Substitutions in a minibinder against an Oceanospirillaceae DNA-binding protein

The target is a DNA-binding protein from Oceanospirillaceae, possibly one domain of it: MSTPLDRFLLLLEVEGVKLPWLEERTGIKRKRWATVKAGSVEMRAAETEALAKLWPEYGYWLATGEELPEAGQISPMTKREQKRLKPTPKAG

Starting minibinder: DSEEFLREFRDMLYEPRNRKEGKKALKEFLKENLGFNEYEAEVIVAILYNSPTPNRLKLLRAIVRKFRRRKGE

Folding the sequences together gives this model.
Amino acid sequence: MSTPLDRFLLLLEVEGVKLPWLEERTGIKRKRWATVKAGSVEMRAAETEALAKLWPEYGYWLATGEELPEAGQISPMTKREQKRLKPTPKAG
Amino acid sequence: DSEEFLREFRDMLYEPRNRKEGKKALKEFLKENLGFNEYEAEVIVAILYNSPTPNRLKLLRAIVRKFRRRKGE
Repeated sequence: MSTPLDRFLLLLEVEGVKLPWLEERTGIKRKRWATVKAGSVEMRAAETEALAKLWPEYGYWLATGEELPEAGQISPMTKREQKRLKPTPKAG
Repeated sequence: DSEEFLREFRDMLYEPRNRKEGKKALKEFLKENLGFNEYEAEVIVAILYNSPTPNRLKLLRAIVRKFRRRKGE
């Protein structure tokens, strides 16, 4: 069973976003994101809620590790797989 | 019964002036009846209220049905 931190790390990897970008979009300081990412502190619901506002489709998975595809709640891996199956070719 | 419970929460999900009370009641339902922990329940409440109003009941219903399937299996 994945942890909230494991899911945060996977989200960062799949989406390719950087901590300064997260600070700009969430208002949560990049130093806070860095300590969460490093595992130095527990990931709190507030951080997860901020991520869920940016990616509404990941909220349930971020919270629980489970998906609800019938309600549009998926994981970053599922979204990436969906994009592979229905590619929108764009060189950049 | 899940349908009876969902009717109880329907007005709270669609009534913005009672949003604080609705969030509290829903969090307690998730924890007490569906077994979510505080972290999970807090985030689930947030995603429900961040959803477009027409979809909130649909999302909550899906969550309840998934829980029932897991317990029944």

Every structure and binding outcome here is a prediction from a modeled interface, not a measurement.

The first variant, F36M/I44A/L59N, scores far below the starting design. Binder Phe36 and Ile44 originally rest against target Thr64 and Tyr60, while Leu59 grazes target Leu68, Ala71 and Gln73. The variant cannot be placed reliably, perhaps because it gives up hydrophobic surface.

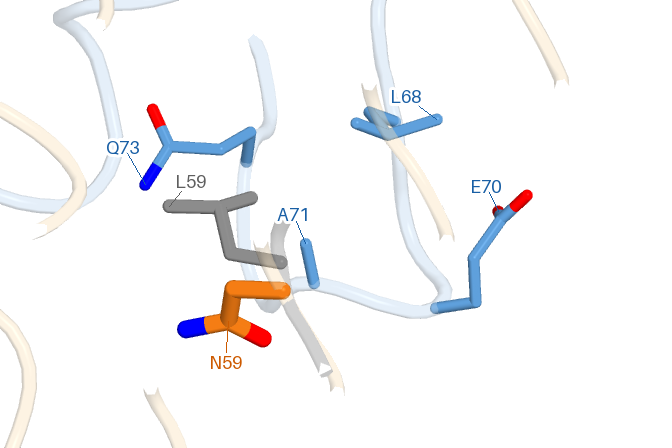
L59N, with the old side chain gray, the new one orange, and target Leu68, Ala71 and Gln73 blue. These views use one predicted model apiece and draw its polar contacts as dashes; the text follows the consensus of the predictions, so the two can differ.

A46V/N50Q/R70Q is predicted to be harmless but no better. Valine keeps alanine's contact with target Glu49, and binder Gln50 stays against target Lys53 while adding a hydrogen bond to the Ala52 backbone. Binder position 70 remains peripheral, and the starting design stays.

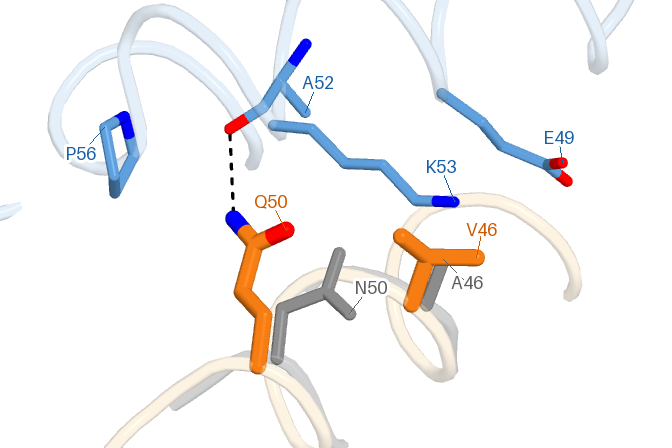
N50Q and A46V with target Glu49, Ala52 and Lys53.

K23H/Y39F/I47N comes out ahead in the prediction and becomes the best design so far. Binder Phe39 loses tyrosine's hydrogen bond to target Thr48 but still nestles among Pro4, Arg44, Ala45, Thr48 and Ala63, suggesting that the hydroxyl is dispensable. Binder Asn47 trades contact with target Tyr60 for a hydrogen bond to Gln73, and binder His23 has no steady partner. No single substitution can be credited.

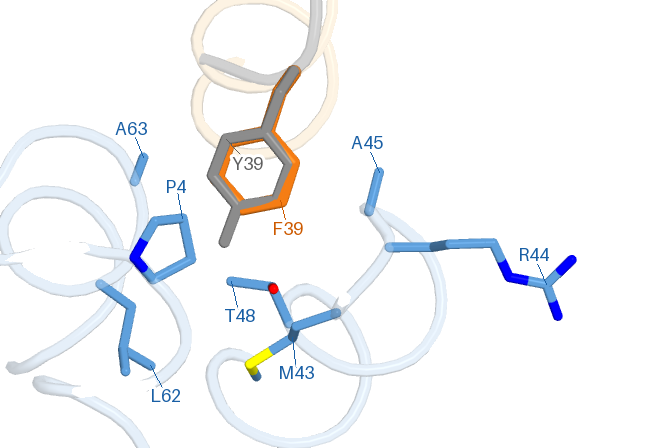
Y39F among target Pro4, Arg44, Ala45, Thr48 and Ala63.

The predicted effect of F36M/E40D/K66V is strongly negative, leaving no trustworthy complex. It removes the binder's Phe36 ring from target Tyr60 and Thr64, and the salt bridge between binder Lys66 and target Glu66. Either loss seems a likelier cause than shortening the binder's marginal Glu40.

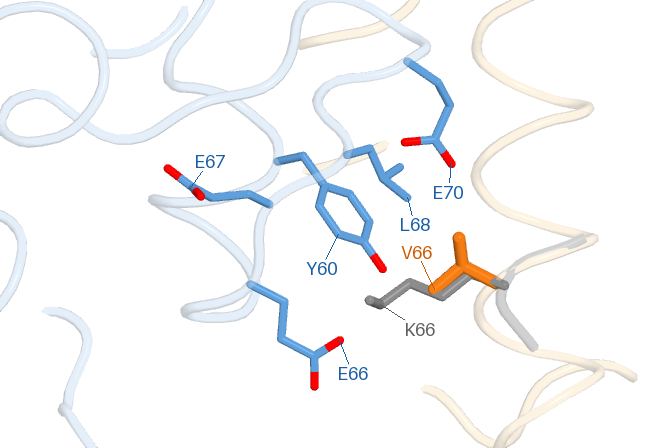
K66V overlaid on the earlier pose, near target Glu66 and Leu68.

E42I/N50M/K58L underperforms in silico. Binder Ile42 removes a negative charge beside target Glu49 but also loses that contact. Binder Met50 reaches target Ala52 as well as Lys53, while binder Leu58 stays marginal. The binder's unchanged Leu59 loses its packing against target Ala71, which may contribute.

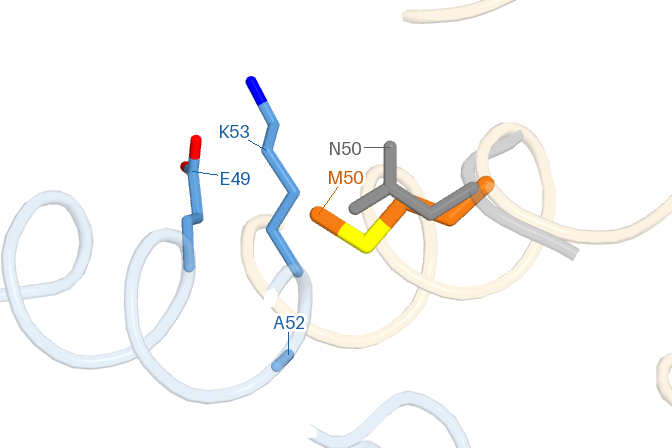
N50M with target Glu49, Ala52 and Lys53.

E42R/V43L comes out behind in the prediction. Despite its opposite charge, binder Arg42 forms no salt bridge with target Glu49, which binder Leu43 now touches. Binder Phe39 loses target Arg44 and Ala63, and binder Leu59 loses target Ala71, so the larger side chains may disturb how the binder sits.

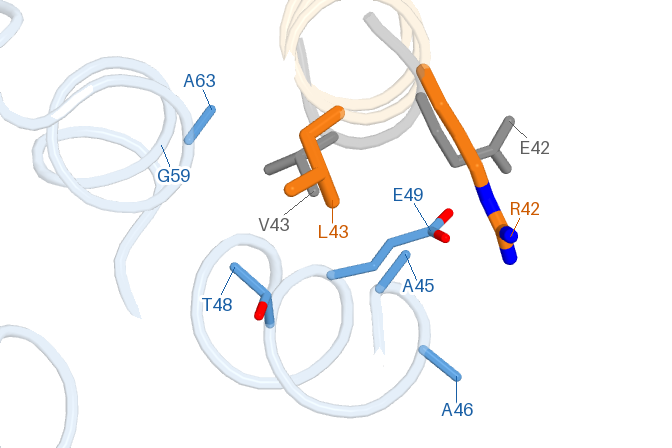
V43L and E42R with target Ala45, Thr48, Glu49 and Ala63.

F39E/I44F/N47T is predicted to be very harmful. With no dependable placement, the explanation is an inference: a charge replaces the binder's well-surrounded Phe39 ring, a bulkier residue faces target Tyr60, and threonine may not reach target Gln73.

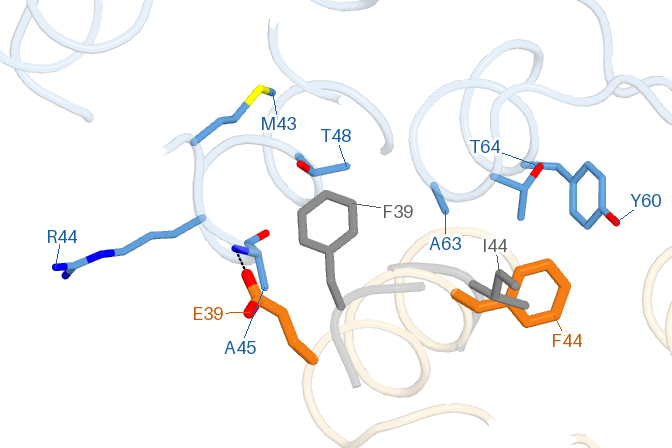
F39E and I44F with target Arg44, Ala45, Thr48 and Tyr60.

E42D/A62M/I63Y scores far below the best design so far and yields no credible complex. Binder Ala62 previously meets target Glu70, and binder Ile63 fits against target Tyr60 and Leu68, so enlarging both could crowd that surface. Aspartate also retains the negative charge near target Glu49.

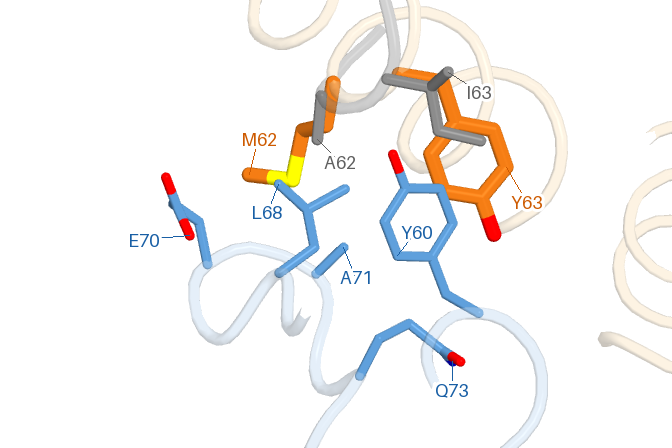
I63Y and A62M with target Tyr60, Leu68 and Glu70.

F36R/V43E/K58Y underperforms severely in silico, with its position on the target unresolved. Binder Lys58 is only marginal beforehand, but the other substitutions put charges where hydrophobic side chains cover target Tyr60, Thr64, Ala45, Thr48 and Ala63. Burying unpaired charges is generally costly and may explain the drop.

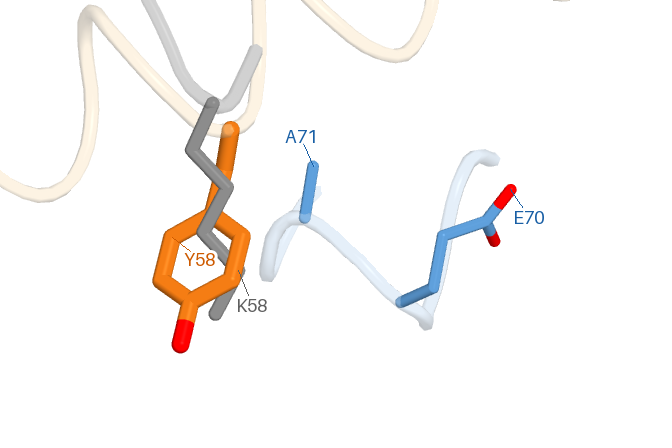
K58Y overlaid on the earlier pose, near target Glu70 and Ala71.

For Y14R/S51L the predicted effect is positive, and both substitutions carry forward. Binder position 14 has no steady target contact either way, while Leu51 brushes target Pro56 and Gln73 where serine had no lasting partner. So light a touch does not clearly explain the gain.

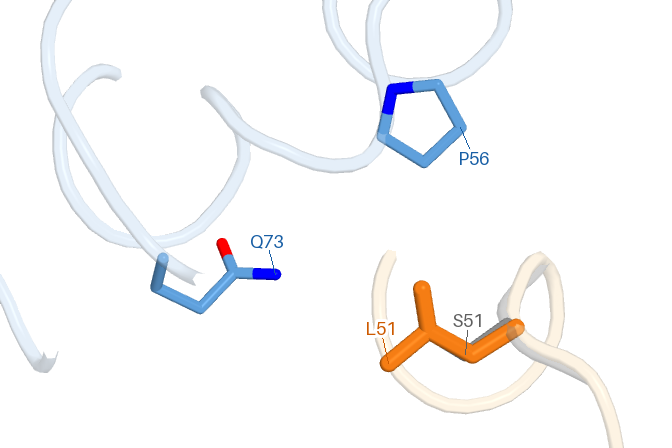
S51L with target Pro56 and Gln73.

N47M/A62Q scores below the new best design so far. Binder Met47 extends from target Gly59 to Tyr60 and Gln73, and binder Gln62 settles against target Leu68 and Ala71. However, binder Asn50 loses target Lys53 and binder Leu59 loses target Gln73. The local gains may come at their neighbors' expense.

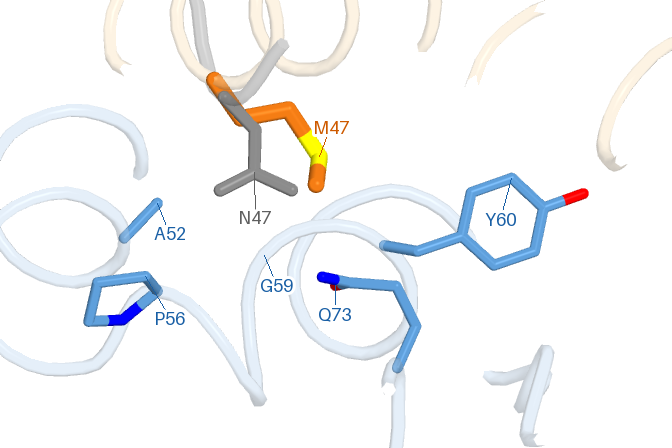
N47M with target Gly59, Tyr60 and Gln73.

E42S/L48I/N50D comes out about level in the prediction and is not kept. Binder Ser42 replaces a like-charge pairing with a hydrogen bond to target Glu49, and binder Asp50 forms a salt bridge with target Lys53. Binder position 48 has no steady contact. The chemistry looks favorable, so the contacts leave the tie unexplained.

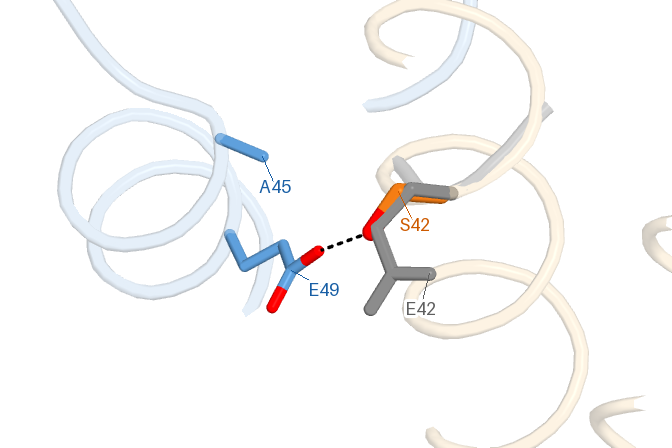
E42S with target Ala45 and Glu49.

G22A/E42S/E73Q outperforms the best design so far in silico and replaces it. Binder Ser42 again hydrogen bonds to target Glu49, and binder Asn50 gains contact with target Pro56 and a hydrogen bond to the Ala52 backbone. The binder's Ala22 and Gln73 have no steady target partners, though alanine generally stabilizes a helix relative to glycine. Relieving repulsion may help, but the preceding tie argues against crediting serine alone.

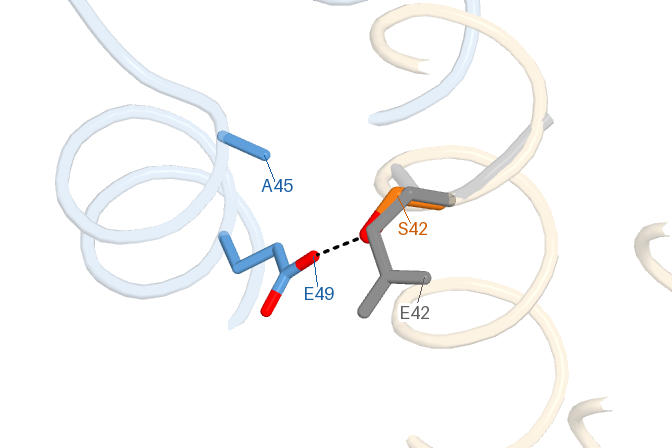
E42S in this variant, beside target Ala45 and Glu49.

The predicted effect of L48I/N50D/L60M is about neutral, so nothing carries forward. Binder Asp50 gains a salt bridge with target Lys53 but gives up asparagine's contacts with Ala52 and Pro56, possibly an even trade. Binder positions 48 and 60 do not steadily engage the target.

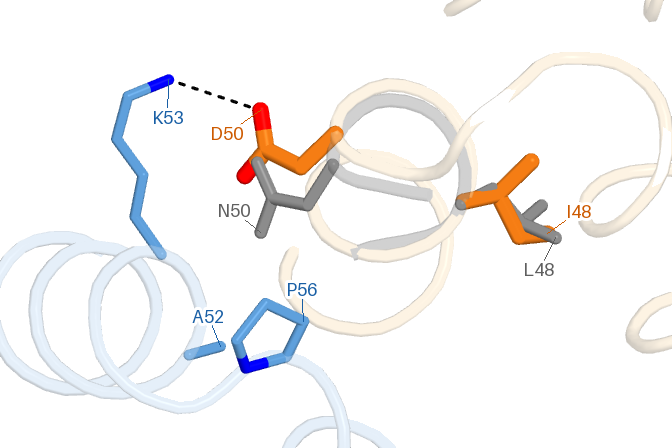
N50D and L48I with target Ala52, Lys53 and Pro56.

N50H/L59D/R70N falls far behind in the prediction, and no reliable arrangement emerges. In the best design so far, binder Leu59 lies against target Ala71 and Gln73, and binder Arg70 forms a salt bridge with target Glu66. Charging the former and shortening the latter could both hurt, as could a histidine ring beside target Lys53.

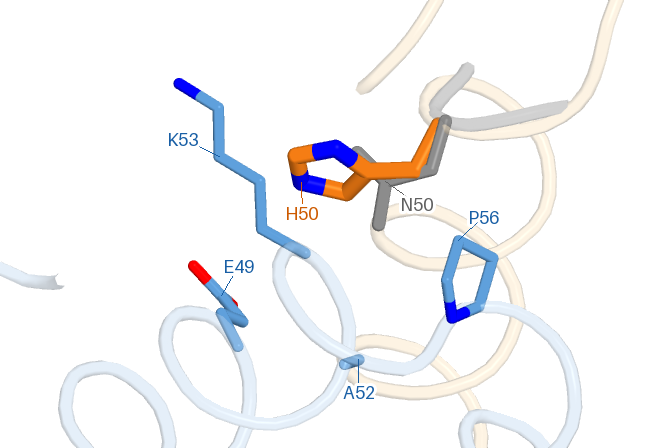
N50H overlaid on the earlier pose, near target Ala52, Lys53 and Pro56.

E40Q/I44R/L59I is predicted to be highly harmful and gives no convincing complex. Replacing binder Ile44 with a long, charged arginine against target Tyr60 is a plausible cause. Altered branching beside target Ala71 may also matter, whereas binder Glu40 has little contact to lose.

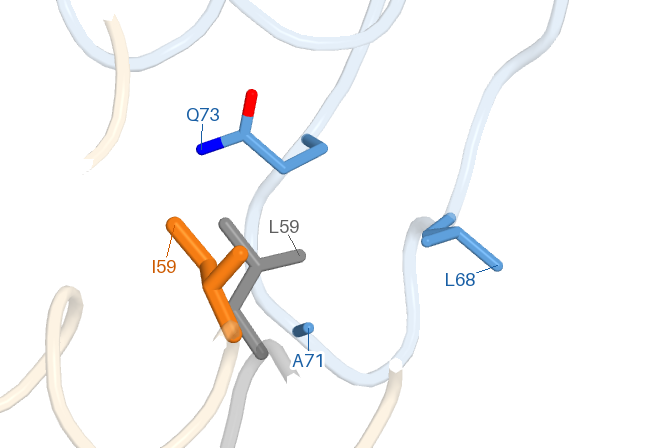
L59I overlaid on the earlier pose, near target Leu68, Ala71 and Gln73.

E40A/A46I/N50S scores about the same as the best design so far and is not adopted. Binder Ala40 closes in on target Ala63, and binder Ile46 adds target Lys53, but binder Ser50 retains only target Pro56. Binder Asn47 gains a hydrogen bond to the target's Tyr60 backbone while Ser42 loses its bond to target Glu49, so the changes may cancel.

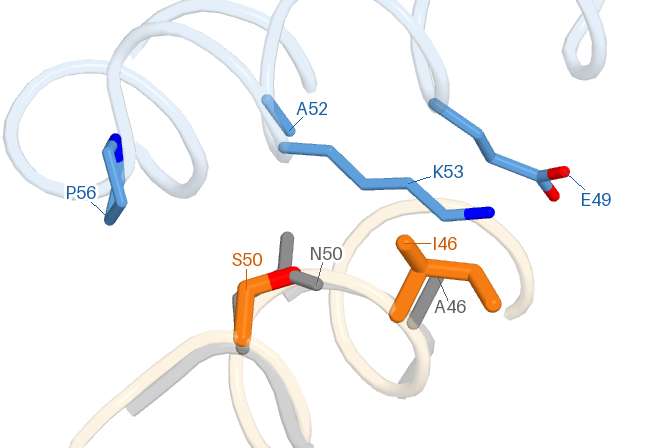
N50S and A46I with target Glu49, Lys53 and Pro56.

The overall best design is Y14R/G22A/K23H/Y39F/E42S/I47N/S51L/E73Q, which scores far above the start and has a confidently predicted interface: DSEEFLREFRDMLREPRNRKEAHKALKEFLKENLGFNEFEASVIVANLYNLPTPNRLKLLRAIVRKFRRRKGQ

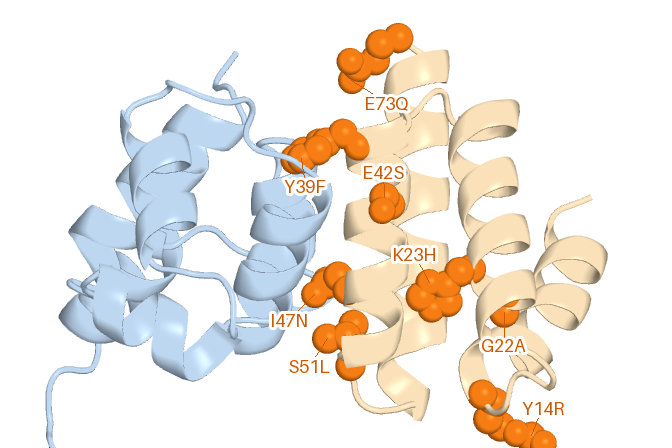
The final complex, with the target pale blue, the binder pale orange, and side chains that differ from the start as orange spheres.

Against this target, the predictions favor a closely fitted hydrophobic face. That means binder Phe39 in the target patch around Pro4, Ala45 and Ala63, a compact Val43 against target Thr48, and Phe36 on target Thr64. Binder Ile44 and Ile63 cover target Tyr60, and binder Leu59 meets target Ala71 and Gln73.

Around that face they favor polar partners: binder Ser42 for target Glu49, Asn47 for target Gln73, and the positive Lys66 and Arg70 for target Glu66. Binder position 50 accepts asparagine, glutamine, aspartate or serine, and position 46 accepts alanine, valine or isoleucine.

The predictions disfavor variants that put charges on the hydrophobic face, remove the positive partners of target Glu66, or add bulk at binder positions 43, 44, 62 and 63. Because every variant combines substitutions, each of these positional preferences remains an inference.